Interviewer: Start with the surface the binder covers. What is it like?

Designer: It is a mixed patch of strands, helices and connecting loops. Small and greasy residues lie beside a scattering of acidic ones, so it offers both shallow packing and negative charge. It belongs to a CopG-family DNA-binding protein from Maricaulaceae, and the sequence may be one domain of it. The binder is a nanobody, which reaches the patch with three loops, CDR1, CDR2 and CDR3. Both the structures and the verdicts on whether a swap strengthens, weakens or preserves binding come from computation, not measurement.

Interviewer: Here are the two starting sequences, each numbered straight along the chain.

Target: MTLHVYPAILEGDSDAGFSVYFPDLDGCVSAGDSASEAALNAQEALALHLEGLMEEGLSVPPASDLSAIKPAPDAPEAARLLVTAYLPDPSPLNQPERTHAE

Starting nanobody: QVQLQESGGGLVQAGGSLTLSCAVSGLNFSGYIMGWFRQAPGKEREFVAAITSPRGTTYYTDSVKGRFTISRDNAKNTVFLQMNSLKPEDTAVYYCAADRPTSILDLVRGRGIDYWGQGTQVTVSS

Structure prediction before any mutation:
């Protein structure tokens, strides 16, 4: 199991509901009726998104520092989060790189 | 009770345009990943387009890129599919889909979708 940590932005309030997105990870989102629920759901979303990137052989963007992320211009942040996901180590079919060009 | 209701389907000539709408009730729409799938006669349901909130990240299947545009209006709990330059191959029943907020990459792969609409027929004549 490998631990991954990405910064995220929480939007919304108790009346409108809460949403979370990851500035480094387009299309990775969560929501909830409370900030705690949205944050918990963000953990699952992060895991699924990273798994999806790895399964498609897509680049996994590096995580930004929490202080460096910027909220969307028209959607003020309610909070910033550090979200964790545990992922299984790479499957045997995705073995470490054995070949180097040069 | 969650309901997804599509509208805007119909008969159109090749090269024409249609706009599909899907009105959503009974869930927190702004938190859901919304998508469109389609099923042609004798074929399996296939992914067409998806959109997240709040960032509005979009994904399209290759055959519709540049012709179709997905959008959402969170204030009206509605997702849209603008279909331009329609081809006979686009003839299908189009389904609105809502999936809990996770990864758009998971929705595209056909991970278990939480909610489906009833479908709306689009027929593109030669």
């Amino acid at each position: 199991m490998t631990l991954h940590v990405y910064p995220a932005i929480l939007e919304g309030d108790s009346d409108a509901g809460f949403s979370v997105y990851f500035p480094d990870l387009d299309g990775c989102v969560s929501a909830g009726d409370s900030a705690s629920e949205a944050a918990l759901n963000a953990q699952e979303a992060l895991a699924l998104h990273l798994e999806g990137l790895m399964e498609e052989g897509l680049s996994v963007p590096p995580a930004s520092d929490l202080s460096a992320i910027k909220p969307a211009p028209d959607a003020p942040e309610a909070a910033r989060l550090l979200v964790t996901a545990y992922l299984p180590d790479p499957s045997p079919l995705n073995q470490p790189e054995r070949t180097h060009a040069e | 009770q969650v309901q997804l209701q599509e509208s805007g389907g119909g008969l159109v000539q090749a090269g024409g345009s249609l706009t599909l709408s899907c009105a959503v009730s009974g869930l927190n729409f702004s938190g859901y990943i919304m998508g469109w799938f389609r099923q042609a006669p004798g074929k399996e349901r296939e992914f067409v387009a998806a959109i997240t909130s709040p960032r509005g990240t979009t994904y399209y299947t290759d055959s519709v890129k540049g012709r179709f545009t997905i959008s959402r209006d969170n204030a009206k709990n509605t997702v849209f599919l603008q279909m331009n330059s329609l081809k006979p191959e686009d003839t299908a029943v189009y389904y609105c889909a809502a999936d809990r907020p996770t990864s758009i990459l998971d929705l595209v792969r056909g991970r278990g979708i939480d909610y489906w609409g009833q479908g709306t027929q689009v027929t593109v004549s030669s």

Interviewer: How does that nanobody sit on the target, in the model?

Designer: CDR3 does much of the work. The binder's Leu105 packs on the target's His49, Gly52 and Leu53, Ser103 hydrogen-bonds to His49, and Arg109 forms a salt bridge with Glu55. The backbones of Thr102 and Ile104 pair with those of the target's Val29 and Gly27. From CDR2, Thr52 and Thr57 touch Gly27, while Pro54 and Arg55 lie on Tyr21.

Interviewer: The first mutant has serine in place of Thr52, in CDR2. What happens?

Designer: It is less likely to bind, by the model, so the starting nanobody remains the best design so far. Thr52 packs on the target's Gly27; with serine, the model settles on no reliable pose. Serine keeps the hydroxyl but lacks threonine's methyl, so lost packing is a likely reason.

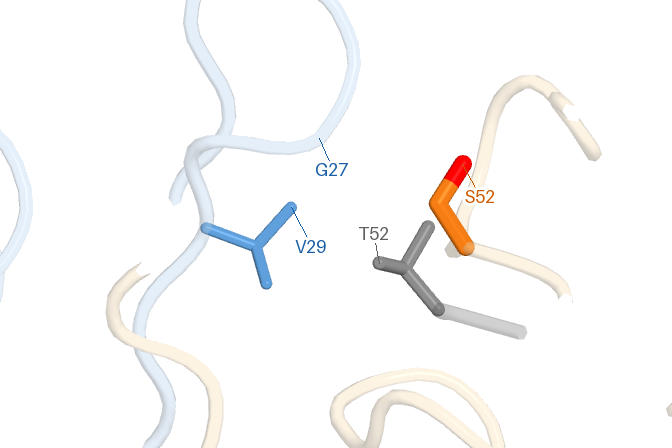
Serine (orange) in place of the binder's Thr52 (gray), near the target's Gly27 and Val29 (blue). Throughout, dashed lines are the polar contacts of just the one model drawn; some don't hold up in repeat predictions, and the text doesn't count them.

Interviewer: Next, tyrosine in place of Ser103, in CDR3?

Designer: That swap is predicted to destabilize the complex badly, and it is dropped. Ser103 packs on the target's Leu48 and His49 and hydrogen-bonds to His49. No dependable arrangement emerges for the tyrosine, probably because it is far bulkier than the serine it replaces.

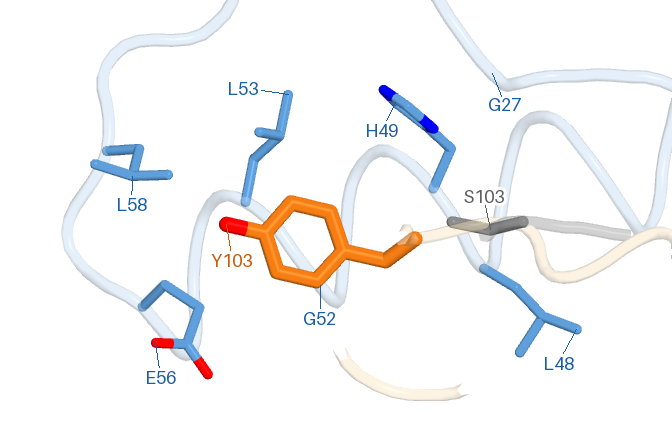
Tyrosine in place of the binder's Ser103, with the target's Gly27, Leu48, His49, Gly52, Leu53, Glu56 and Leu58.

Interviewer: Back in CDR2, alanine in place of Thr57?

Designer: Computed to be unfavorable, so threonine stays. Thr57 packs on the target's Asp26 and Gly27, and the mutant has no pose the model trusts. Alanine is smaller and has no hydroxyl, so it presumably offers this polar corner less.

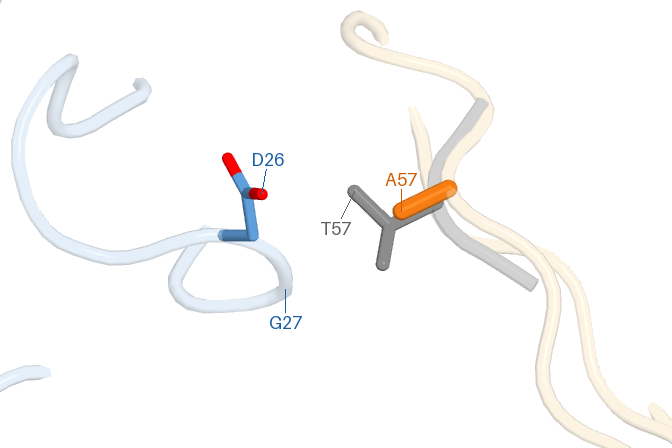
Alanine in place of the binder's Thr57, laid onto the earlier design's pose, with the target's Asp26 and Gly27.

Interviewer: And glycine in place of Leu105, in CDR3?

Designer: The mutant is expected to be a much weaker binder, and leucine is kept. Leu105 packs on the target's His49, Gly52 and Leu53. Glycine has no side chain to replace that greasy contact, which plausibly explains why the pose becomes unreliable.

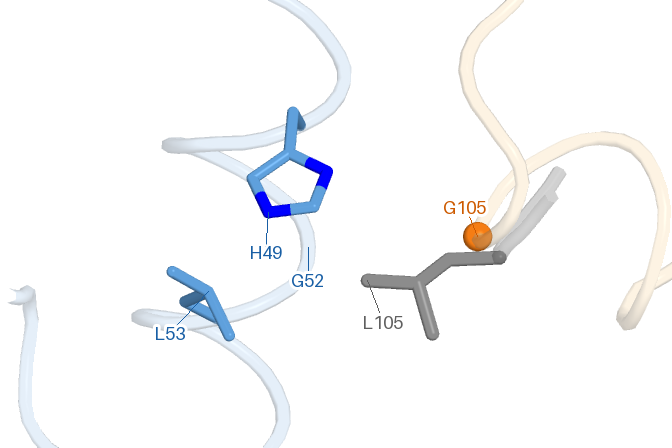
Glycine in place of the binder's Leu105, with the target's His49, Gly52 and Leu53.

Interviewer: What about CDR1, with leucine in place of Asn28?

Designer: By the model, this mutant is far less likely to bind, and asparagine stays. The size of the drop is surprising, since Asn28 makes only a marginal contact with the target's Ala16. The leucine version has no trustworthy pose. Trading a polar side chain for a greasy one may hurt here, but the contacts don't settle it.

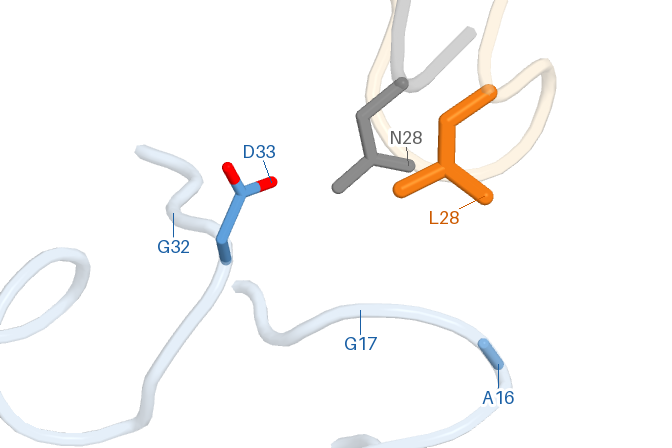
Leucine in place of the binder's Asn28, with the target's Ala16, Gly17, Gly32 and Asp33.

Interviewer: Staying in CDR1, proline in place of Ser30?

Designer: The swap is predicted to destabilize the complex, and it is not kept. Ser30 has no steady contact with the target, whereas proline packs on Ala16. The pose shifts: the binder's Ser53 backbone gains a hydrogen bond to the target's Ser19 and Arg100 a salt bridge with Glu37, but Pro54 leaves Ser19 and Pro101 leaves Val29. Those losses may outweigh the gains.

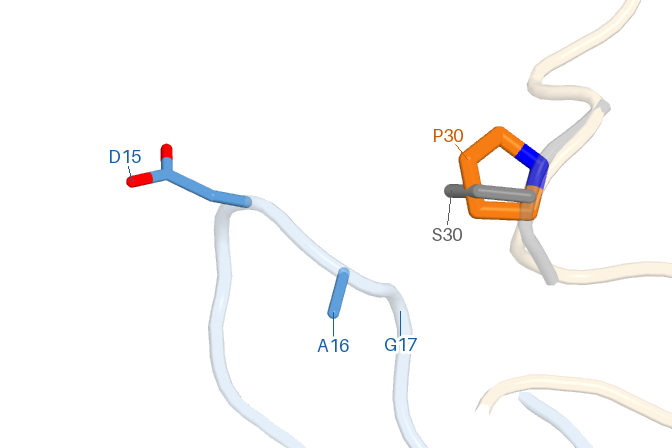
Proline in place of the binder's Ser30, the old binder laid onto the new pose, with the target's Asp15, Ala16 and Gly17.

Interviewer: Position 103 again, now with arginine in place of Ser103?

Designer: Computed to be strongly unfavorable, so serine remains. The packing on the target's Leu48 and His49 and the hydrogen bond to His49 give way to an unreliable pose. Arginine is large, as tyrosine is, so excess bulk fits both results.

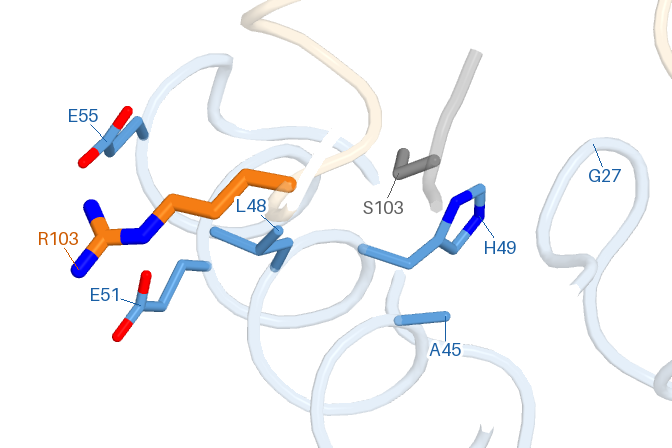
Arginine in place of the binder's Ser103, laid onto the earlier design's pose, with the target's Gly27, Ala45, Leu48, His49, Glu51 and Glu55.

Interviewer: Two residues earlier in CDR3, leucine in place of Pro101?

Designer: This mutant is expected to be a stronger binder, and it becomes the best design so far. Pro101 packs on the target's Val29, Ser30 and Ala31; Leu101 packs on Ser30, Glu44 and Ala45. The longer greasy side chain probably makes better use of the helix. The pose also shifts: the binder's Asn28 gains a hydrogen bond to Asp33, while Thr102 loses Ala45 and Leu48, so leucine's own contacts may not be the whole story.

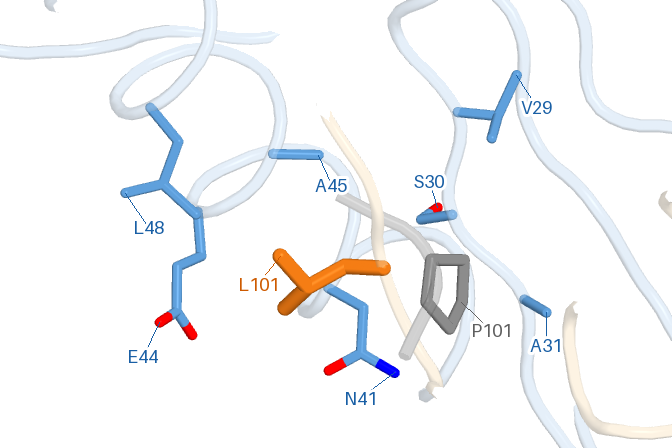
Leucine in place of the binder's Pro101, with the target's Val29, Ser30, Ala31, Asn41, Glu44, Ala45 and Leu48.

Interviewer: With Leu101 carried forward, what does valine in place of Thr52 do?

Designer: Binding is predicted to be about unchanged, so the swap is not adopted. In this pose Thr52 packs on the target's Val29, and valine does the same; elsewhere, the binder's Arg55 loses Ala72. Valine is close to threonine in size and keeps a methyl, which fits the even result and the poorer showing of serine.

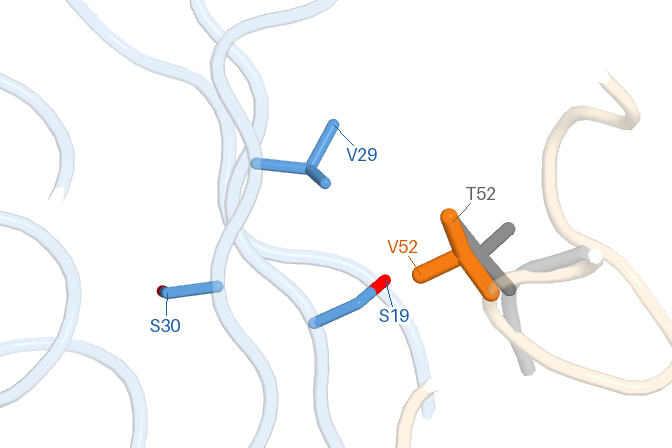
Valine in place of the binder's Thr52, with the target's Ser19, Val29 and Ser30.

Interviewer: Threonine in place of Asn28, in CDR1?

Designer: Less likely to bind, by the model; asparagine stays. Asn28 now hydrogen-bonds to the target's Asp33 and packs on it. Threonine packs on Gly17 instead, and the binder's Ser30 and Arg55 lose Ala16 and Ala72. Losing the polar link to Asp33 is a reasonable partial explanation.

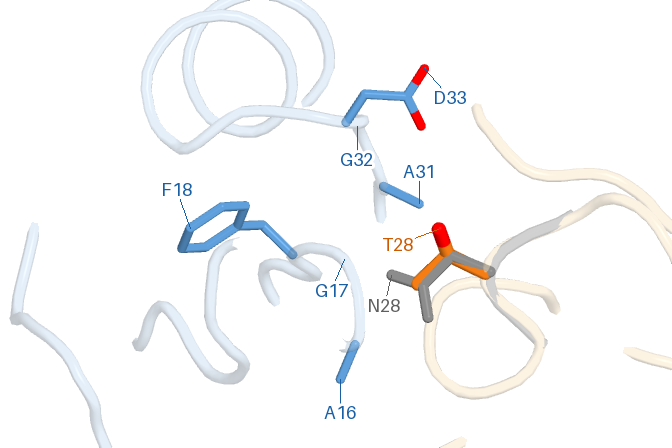
Threonine in place of the binder's Asn28, the old binder laid onto the new pose, with the target's Ala16, Gly17, Phe18, Ala31, Gly32 and Asp33.

Interviewer: And histidine in place of Asn28?

Designer: It, too, is predicted to destabilize the complex, and is set aside. Yet histidine keeps both the hydrogen bond to the target's Asp33 and the packing there, so that link alone cannot account for asparagine's advantage. Losses lie elsewhere: the binder's Pro54 leaves Gly12 and Ala16, and Tyr59 leaves Val29. Histidine's larger ring may disturb the fit.

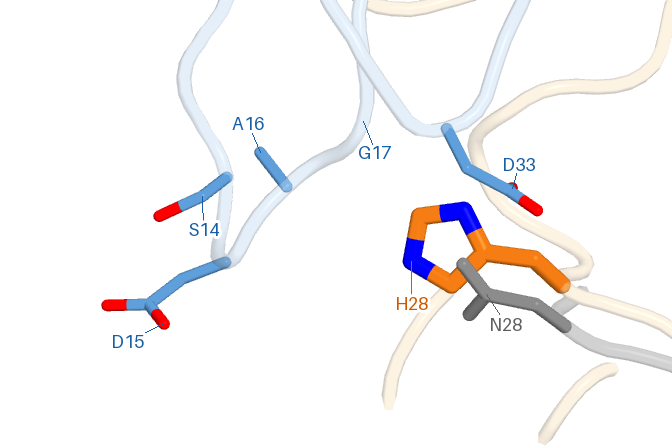
Histidine in place of the binder's Asn28, with the target's Ser14, Asp15, Ala16, Gly17 and Asp33.

Interviewer: In CDR3, aspartate in place of Arg100?

Designer: The mutant is expected to be a much weaker binder, so arginine stays. In the best design so far, Arg100 forms salt bridges with the target's Asp33 and Glu37, and its backbone pairs with that of Ala31. Aspartate reverses the charge beside two acids, where repulsion is the likely trouble, and no reliable pose results.

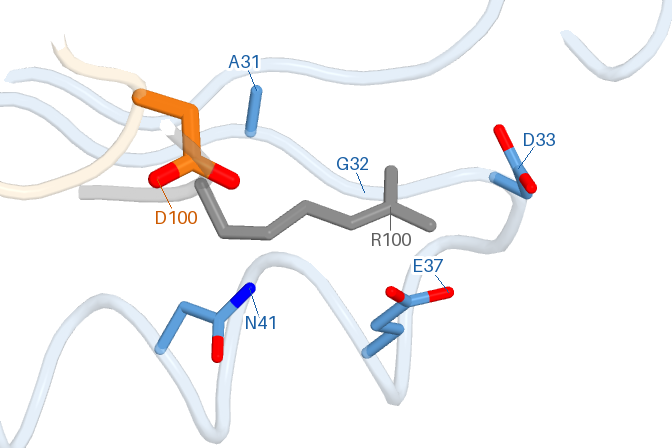
Aspartate in place of the binder's Arg100, with the target's Ala31, Gly32, Asp33, Glu37 and Asn41.

Interviewer: Tyrosine in place of Arg55, in CDR2?

Designer: Computed to be favorable, and carried forward with Leu101. Arg55 packs on the target's Glu11, Ala72 and Ala75 and has a salt bridge with Glu11. Tyr55 gives up the salt bridge and packs on Glu11, Ala75 and Pro76. The gain comes even though the binder's Ser30 and Ser53 lose contacts with Ala16. An aromatic ring probably suits this largely nonpolar spot better than a charged chain.

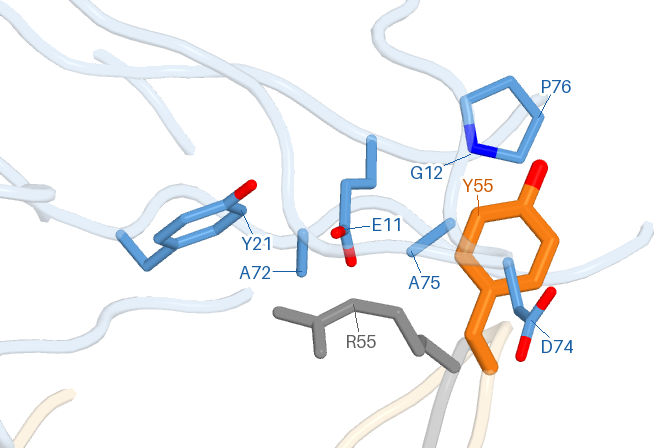
Tyrosine in place of the binder's Arg55, with the target's Glu11, Gly12, Tyr21, Ala72, Asp74, Ala75 and Pro76.

Interviewer: Would tyrosine in place of Arg100 behave the same way?

Designer: No, that swap is predicted to destabilize the complex, and arginine is kept. Tyr100 packs on the target's Ala31 but loses the salt bridges with Asp33 and Glu37. The pose shifts, and new hydrogen bonds from the binder's Asn28 to Gly17 and from Ser30 to Glu11 don't make up the difference. Beside two acids, losing the positive charge is the likely cost.

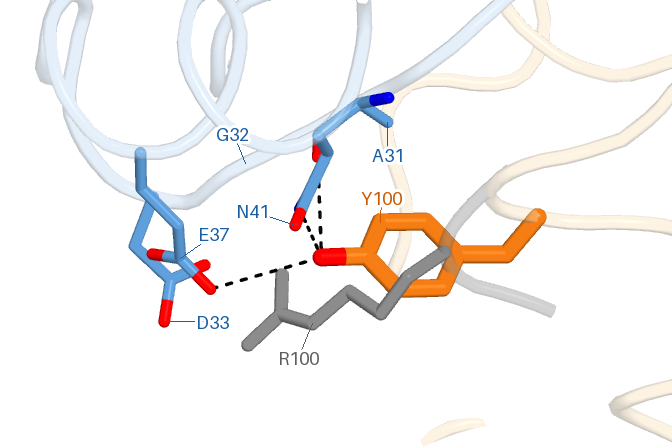
Tyrosine in place of the binder's Arg100, with the target's Ala31, Gly32, Asp33, Glu37 and Asn41.

Interviewer: Glutamate in place of Gly31, in CDR1?

Designer: By the model, this mutant is much less likely to bind, and glycine remains. Gly31 pairs backbone to backbone with the target's Gly32. Glu31 loses that and sits against Asp33, while the binder's Asn28 loses its own contacts with Asp33. Two negative charges side by side probably repel.

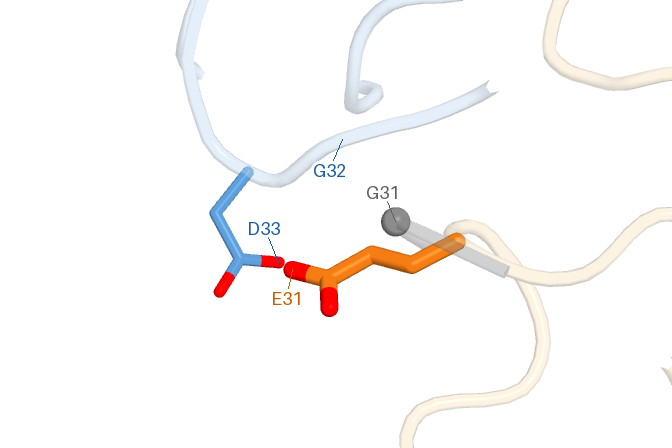
Glutamate in place of the binder's Gly31, with the target's Gly32 and Asp33.

Interviewer: Glycine in place of Thr102, in CDR3?

Designer: It is predicted to stabilize the complex, so it joins Leu101 and Tyr55 in the best design so far. The backbone pairing with the target's Val29 survives; only the side chain's packing there goes. As the pose shifts, the binder's Tyr32 reaches Ala31, Ile33 reaches Gly27, and Thr52 hydrogen-bonds to Asp26, though Asn28 loses Asp33. Removing bulk may let the loops settle closer, but that is a guess.

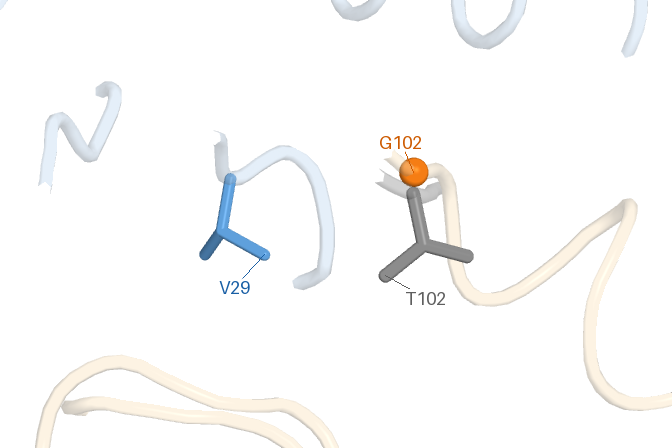
Glycine in place of the binder's Thr102, with the target's Val29.

Interviewer: Isoleucine in place of Pro54, in CDR2?

Designer: Computed to be strongly unfavorable, so proline stays. Pro54 packs on the target's Tyr21, Ala72 and Ala75, and isoleucine loses only Ala72. Meanwhile the binder's Ser30 gains a hydrogen bond to Glu11, and Ser103 packs on Leu48. These contacts don't explain so large a drop.

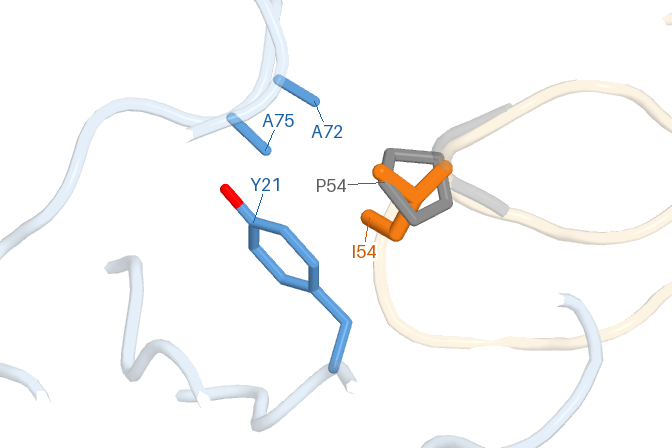
Isoleucine in place of the binder's Pro54, with the target's Tyr21, Ala72 and Ala75.

Interviewer: And serine in place of Thr52 again, now in this changed background?

Designer: The mutant is expected to be a much weaker binder, and threonine stays. Thr52 now hydrogen-bonds to the target's Asp26 and packs on Asp26 and Gly27. Serine keeps only a faint touch on Gly27, and the binder's Ile33 loses Gly27 too. The missing methyl again fits the result.

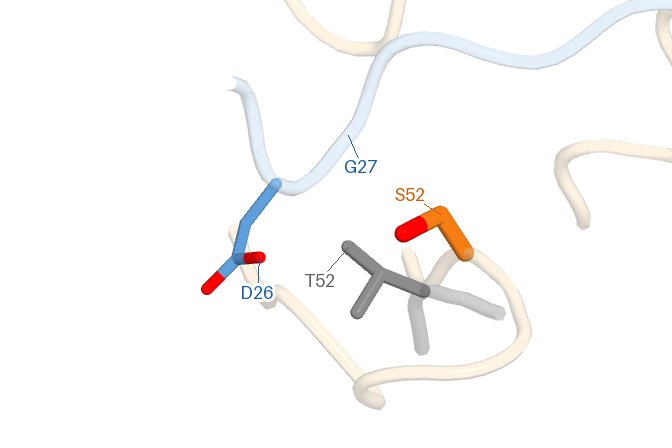
Serine in place of the binder's Thr52, with the target's Asp26 and Gly27.

Interviewer: So which design finishes on top?

Designer: The one with three swaps: leucine in place of Pro101, tyrosine in place of Arg55 and glycine in place of Thr102. It is expected to be a much stronger binder than the starting nanobody, and its modelled interface is confident.

Final nanobody: QVQLQESGGGLVQAGGSLTLSCAVSGLNFSGYIMGWFRQAPGKEREFVAAITSPYGTTYYTDSVKGRFTISRDNAKNTVFLQMNSLKPEDTAVYYCAADRLGSILDLVRGRGIDYWGQGTQVTVSS

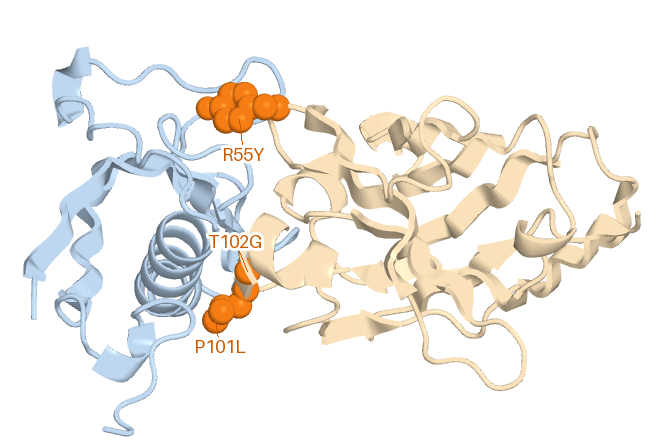
The whole final complex, with the target in pale blue, the binder in pale orange and the side chains that differ from the start as orange spheres.

Interviewer: What, then, does this target want from a binder?

Designer: The predictions favor a close-fitting CDR3. Position 105 needs a greasy side chain such as leucine against the target's His49, Gly52 and Leu53; glycine fails there. Position 103 wants a small polar serine at His49, with bulky tyrosine and arginine both avoided. Leucine at 101 suits the helix around Asn41 and Glu44, and glycine at 102 keeps the backbone pairing with Val29.

Charge matters as well. Position 100 favors arginine, which meets Glu37 in the final model; neutral tyrosine does worse and acidic aspartate worse still. Glutamate at 31, near Asp33, is also best avoided.

In CDR2, position 52 favors threonine over serine in both backgrounds. Valine matches it only in a test made before the hydrogen bond to Asp26 appears. Threonine beats alanine at 57, and tyrosine at 55 covers Tyr21, Pro23 and Ala72. Proline is preferred to isoleucine at 54, for reasons the contacts leave open.

In CDR1, serine is favored over proline at 30. Asparagine at 28 outdoes leucine, threonine and histidine, but its polar partner changes from pose to pose, so the preference is clearer than its cause.